Engineer: The target is the phage gp6-like head-tail connector protein from Alphaproteobacteria.

Target sequence: MTHMVTSPPAVEPVSVAELRAQVRLVHTQEDALLEHYIKAARQHVEALTRRALITQTLQVVLDAWPAGRAVRLPVGPVQDVLAVNLMDGDGVPQPLPFSAWRFYRGSEPGSLRAAPGMGPVEPVNGIQIEFIAGYGPNGSSVPEPLRQAILLLAAHWYENREASVEFGNGTMPQALDRLLSTYRLVLL

Starting nanobody, numbered sequentially along the chain: QVQLQESGGGLVQAGGSLRLSCAASGFTISRFPMGWYRQAPGKEREFVAWIGRYGSTDYADSVKGRFTISRDNAKNTVYLQMNSLKPEDTAVYYCARLGAVSEGGNLYWGQGTQVTVSS

Analyst: All structures and binding effects here are computed predictions, with no experimental measurements behind them.

Engineer: The first candidate changes the binder's Leu98 to Thr, in CDR3. What happens?

Analyst: Predicted binding is weaker, so the starting design remains the parent. Leu98 only grazes target Ser7, Thr55 and Thr57, yet with threonine the binder cannot be placed reliably. The longer nonpolar side chain may help seat the loop, though such light contacts do not establish that.

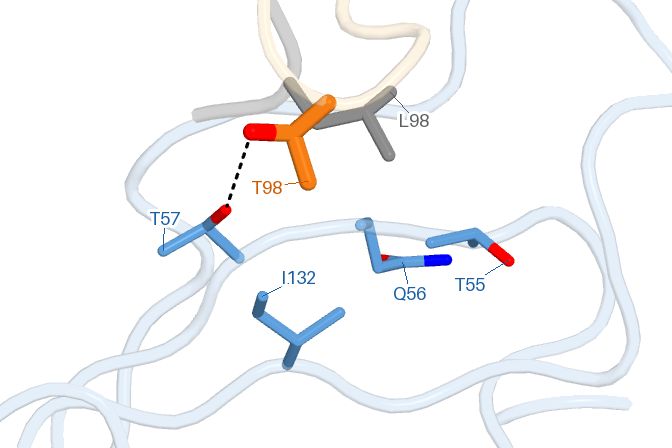
Leu98 to Thr, with the old side chain gray, the new one orange, and target Thr55, Gln56, Thr57 and Ile132 blue. Dashes in these pictures mark polar contacts in a single prediction; the text goes by what most predictions agree on, which may be fewer bonds.

Engineer: What about Trp50 to Gln, in CDR2?

Analyst: The calculation disfavors it. Trp50 rests against target Pro137, and the glutamine candidate has no dependable binding geometry. Aromatic faces pair well with proline rings, so a flexible polar side chain is probably a poor substitute.

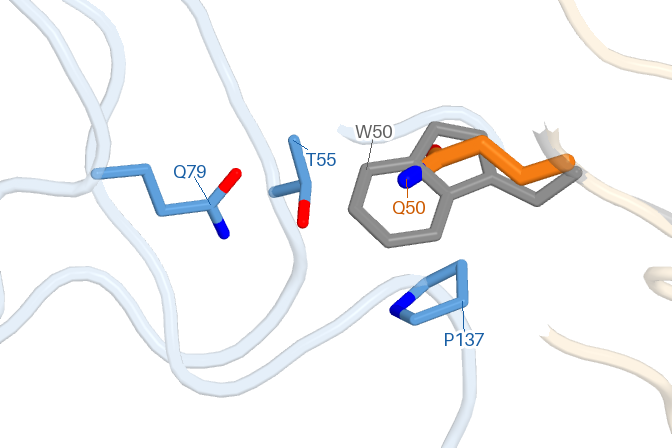
Trp50 to Gln, beside target Thr55, Gln79 and Pro137.

Engineer: And Ala100 to Leu, in CDR3?

Analyst: The modelled interaction gets much stronger, and this becomes the parent. Alanine only brushes target Thr6 and Ser7, whereas leucine lies against target Leu82 and Glu130, plausibly filling space that a methyl group leaves empty. Elsewhere, binder Asp58 gains a hydrogen bond to target Ser141, and binder Val101 meets target Thr57 and Leu58. The framework gives up contacts with target Val11 and Val16.

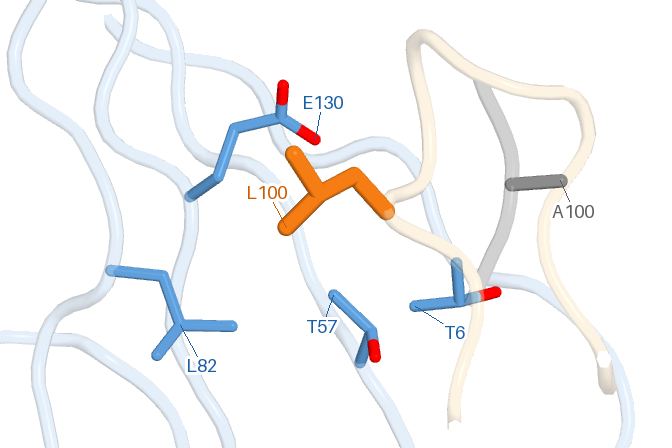
Ala100 to Leu, among target Thr6, Thr57, Leu82 and Glu130.

Engineer: How does Pro33 to Trp, in CDR1, compare with that parent?

Analyst: It is far inferior by the score. Pro33 sits against target Ile132, and with tryptophan no trustworthy pose emerges. The large ring system probably does not fit where the compact proline does, and the loop may also miss proline's rigidity.

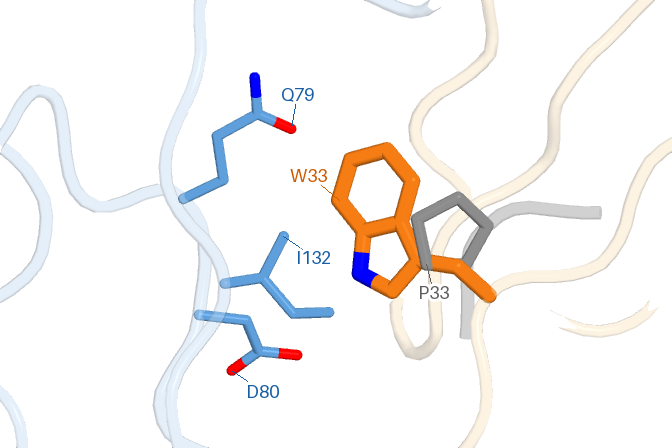
Pro33 to Trp, near target Gln79, Asp80 and Ile132.

Engineer: What does Ser102 to Lys do in CDR3?

Analyst: Predicted binding is much weaker, so serine stays. Ser102 hydrogen bonds to target Glu130 through both its backbone and its hydroxyl. Lysine might seem a natural partner for glutamate, but it holds no consistent target contact. Other contacts shift too: binder Leu98 and Gly99 engage target Ser7, while binder Phe32 leaves target Leu82. The site appears to need a short, well-placed hydrogen bond donor more than an opposite charge.

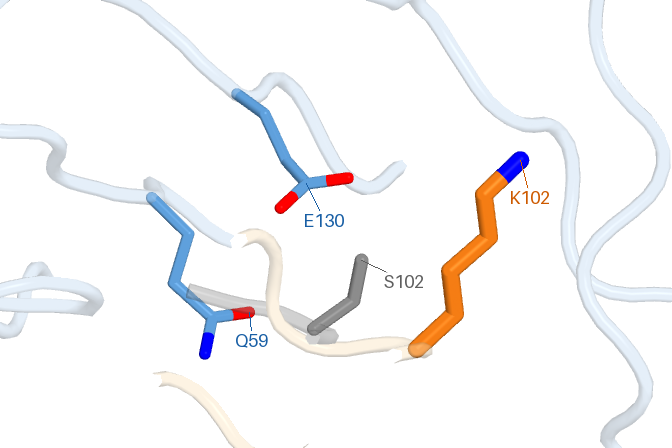
Ser102 to Lys, with target Gln59 and Glu130.

Engineer: Suppose the binder's Leu100 goes to Thr.

Analyst: The score is about level, and leucine is retained. Threonine keeps the contact with target Glu130 but loses Leu82. Binder Val101 loses target Thr57 and Leu58, and binder Ser102 loses its backbone bond to Glu130, while the framework recovers target Val11 and Val16. These shifts may offset each other, and touching Leu82 from this position does not seem essential.

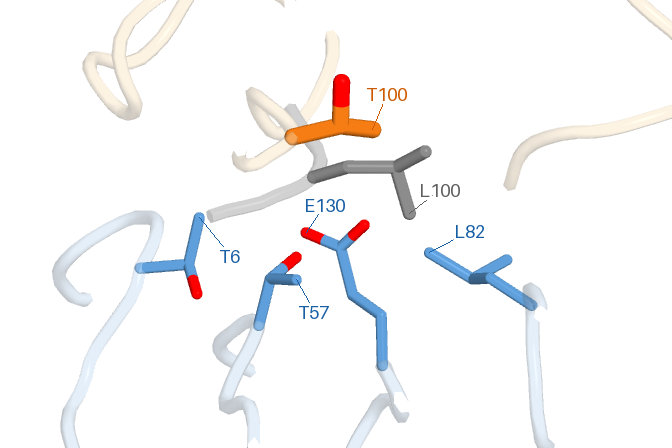
Leu100 to Thr, among target Thr6, Thr57, Leu82 and Glu130.

Engineer: How does Asp58 to Glu fare in CDR2?

Analyst: The calculation favors it, making it the new parent. Both acids lie against target Pro137 and hydrogen bond to target Ser141. The added contact is elsewhere, between binder Arg53 and target Leu82. The longer side chain may let the binder settle differently, but its own contacts do not explain the gain.

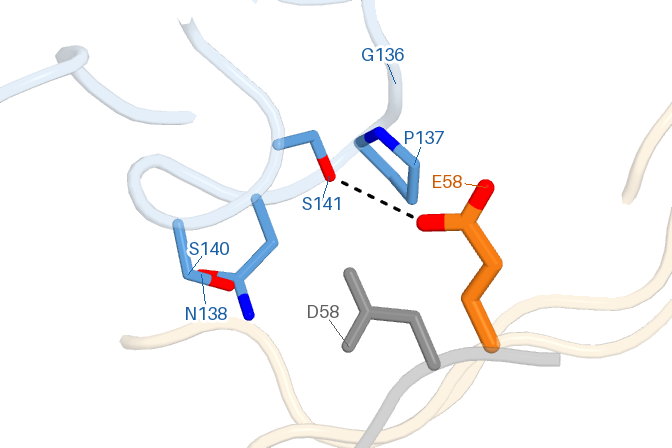
Asp58 to Glu, beside target Pro137, Asn138 and Ser141.

Engineer: What comes of Arg31 to Trp, in CDR1?

Analyst: The modelled interaction gets weaker, and arginine stays. Either side chain only skims target Leu82, so the aromatic ring adds no real packing. The contacts leave the loss unexplained.

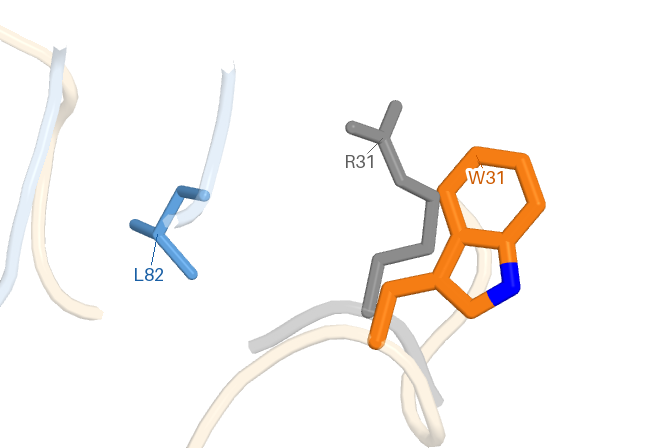
Arg31 to Trp, near target Leu82.

Engineer: And Leu107 to Gly, in CDR3?

Analyst: Predicted binding is stronger, and the mutation is carried forward. Leucine's contact with target Ala10 disappears, and glycine only just reaches target Ser7, but binder Leu98 now settles against that serine. A more flexible backbone may let the loop sit better along this stretch of the target.

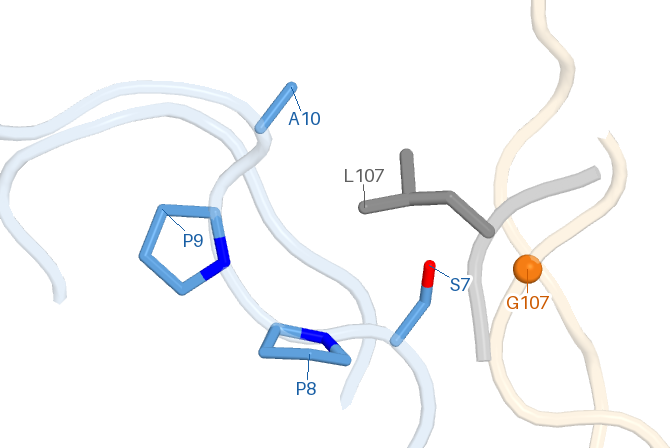
Leu107 to Gly, along target Ser7, Pro8, Pro9 and Ala10.

Engineer: Next door in the binder, what about Asn106 to Pro?

Analyst: The calculation strongly disfavors it. The backbone of Asn106 hydrogen bonds to target Ser7, and the proline candidate's placement is uncertain. Proline has no amide hydrogen to donate and restricts backbone angles, either of which could disrupt that pairing.

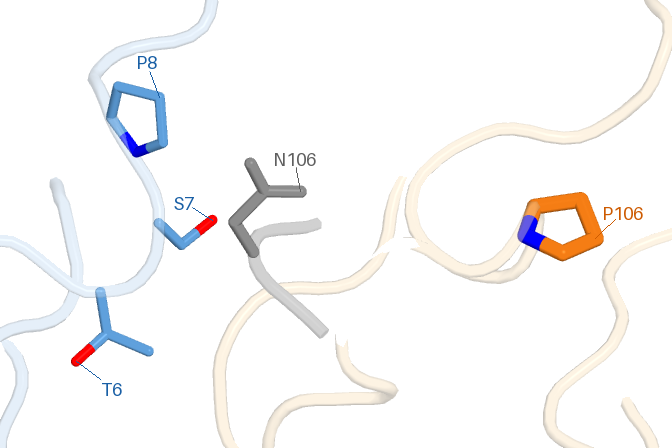
Asn106 to Pro, laid onto the parent's pose beside target Thr6, Ser7 and Pro8.

Engineer: What is the effect of Val101 to Ala, also in CDR3?

Analyst: This candidate is superior by the score and becomes the parent. Alanine gives up valine's contact with target Thr6, but still meets target Gln59 and keeps the backbone hydrogen bond to target Glu130. No new contact accounts for the gain, although removing the branched side chain may relieve crowding.

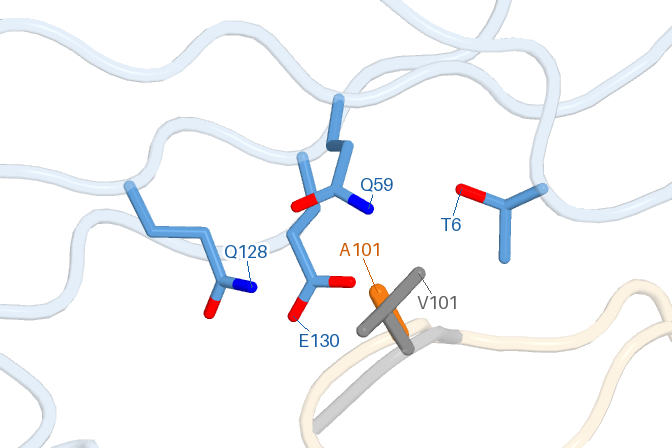
Val101 to Ala, with target Thr6, Gln59, Gln128 and Glu130.

Engineer: On this parent, what if the binder's Glu58 goes back to Asp?

Analyst: Predicted binding is essentially unchanged, and glutamate stays. Aspartate still touches target Pro137 but loses the bond to target Ser141, while the backbone of binder Gly107 gains one to target Ser7. Glutamate's earlier advantage may therefore depend on the rest of the binder.

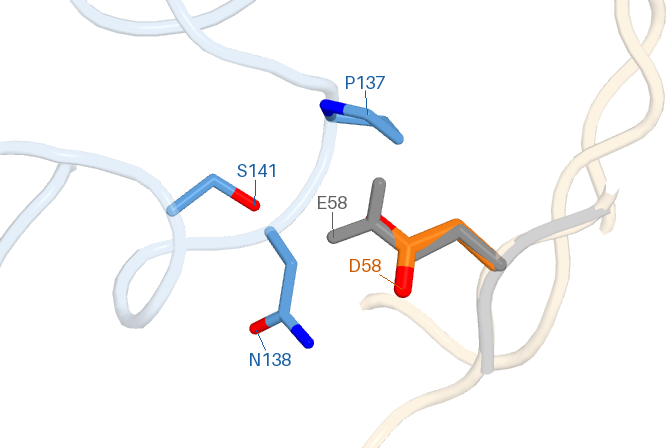
Glu58 to Asp, beside target Pro137, Asn138 and Ser141.

Engineer: How about Ser102 to Thr, in CDR3?

Analyst: The calculation has no clear preference, so serine is kept. Both residues touch target Pro93 and hydrogen bond to target Glu130 through the side chain, though threonine loses the backbone bond. Binder Asn106 switches its backbone bond from target Ser7 to Thr6, and binder Leu98 and Ala101 lose some packing. Set beside the lysine result, this suggests that a small hydroxyl side chain is what suits the position.

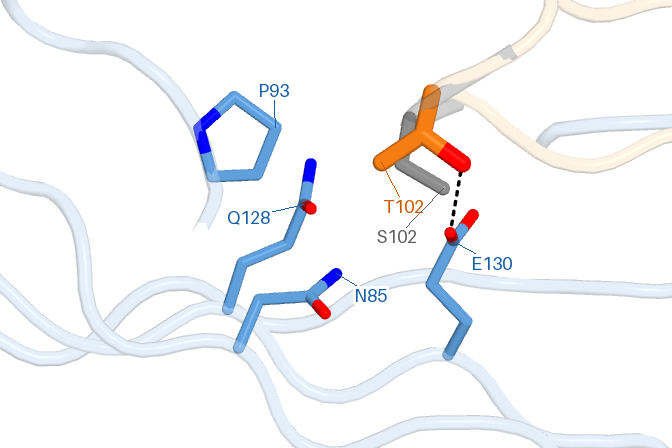
Ser102 to Thr, among target Asn85, Pro93, Gln128 and Glu130.

Engineer: What happens with Gly107 to Phe, in the same loop?

Analyst: It roughly ties by the score, and glycine remains. Phenylalanine lies against target Ser7 and Ala10, but binder Leu98 loses its contact with Ser7, and binder Asn106 again moves its bond to target Thr6. The ring may repay what it displaces. Since a large residue does as well as glycine, the earlier gain over leucine is unlikely to be a matter of size alone.

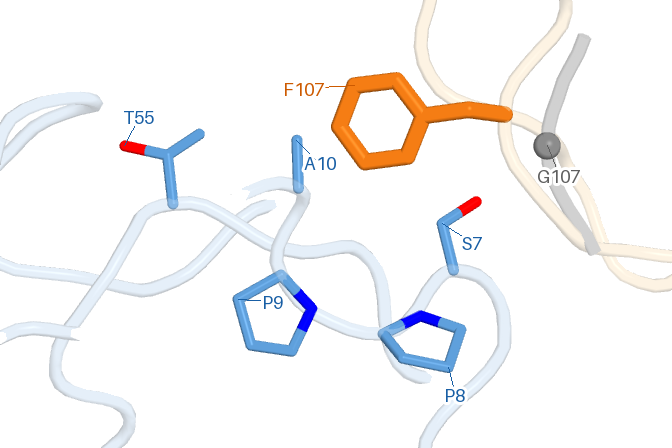
Gly107 to Phe, near target Ser7, Pro8, Pro9, Ala10 and Thr55.

Engineer: And Tyr54 to Ser, in CDR2?

Analyst: The modelled interaction stays about the same, and the parent stands. Tyrosine hydrogen bonds to target Asp80, whereas serine finds no lasting partner. That bond seems dispensable, perhaps because binder Arg53 already forms a salt bridge with Asp80.

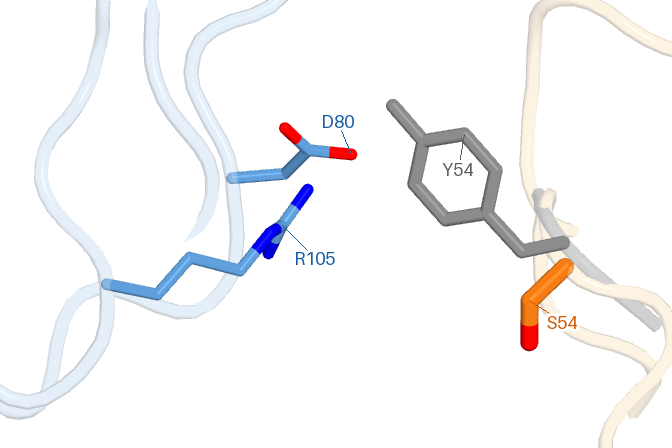
Tyr54 to Ser, with target Asp80 and Arg105.

Engineer: Which candidate is best overall?

Analyst: The one combining Ala100 to Leu, Asp58 to Glu, Leu107 to Gly and Val101 to Ala. Its predicted binding is much stronger than that of the starting design, and its interface is modelled with confidence.

Its sequence: QVQLQESGGGLVQAGGSLRLSCAASGFTISRFPMGWYRQAPGKEREFVAWIGRYGSTEYADSVKGRFTISRDNAKNTVYLQMNSLKPEDTAVYYCARLGLASEGGNGYWGQGTQVTVSS

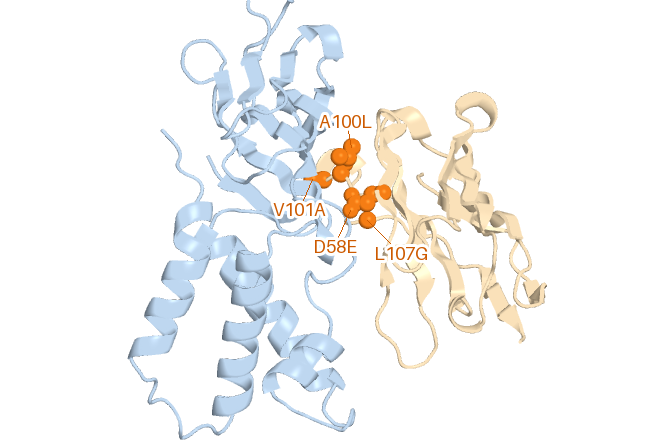
The whole final complex, with the target pale blue, the binder pale orange and the side chains that differ from the start as orange spheres.

Engineer: What does this target want from a binder?

Analyst: The predictions favor a CDR3 fitted closely against the target's strands, with backbone hydrogen bonds to target Ser7, Thr57 and Glu130. In the binder, they prefer leucine over threonine at 98, leucine or threonine at 100 reaching target Glu130, alanine over valine at 101, and serine or threonine at 102 bonding to that same glutamate. At 107, glycine is favored over leucine, and phenylalanine does about as well as glycine.

Outside that loop, they favor the binder's compact Pro33 against target Ile132 and its aromatic Trp50 against target Pro137. Glutamate suits binder position 58, though aspartate can match it. Binder Arg53 pairs with target Asp80, and the framework covers target Ala10, Val11 and Pro137, but no candidate tests those binder residues directly. The bond from binder Tyr54 appears optional.

The binder mutations most disfavored by the calculation are tryptophan at 33, lysine at 102 and proline at 106, followed by glutamine at 50, threonine at 98 and tryptophan at 31. The predictions thus argue against adding bulk or charge at the expense of close packing and well-placed hydrogen bonds.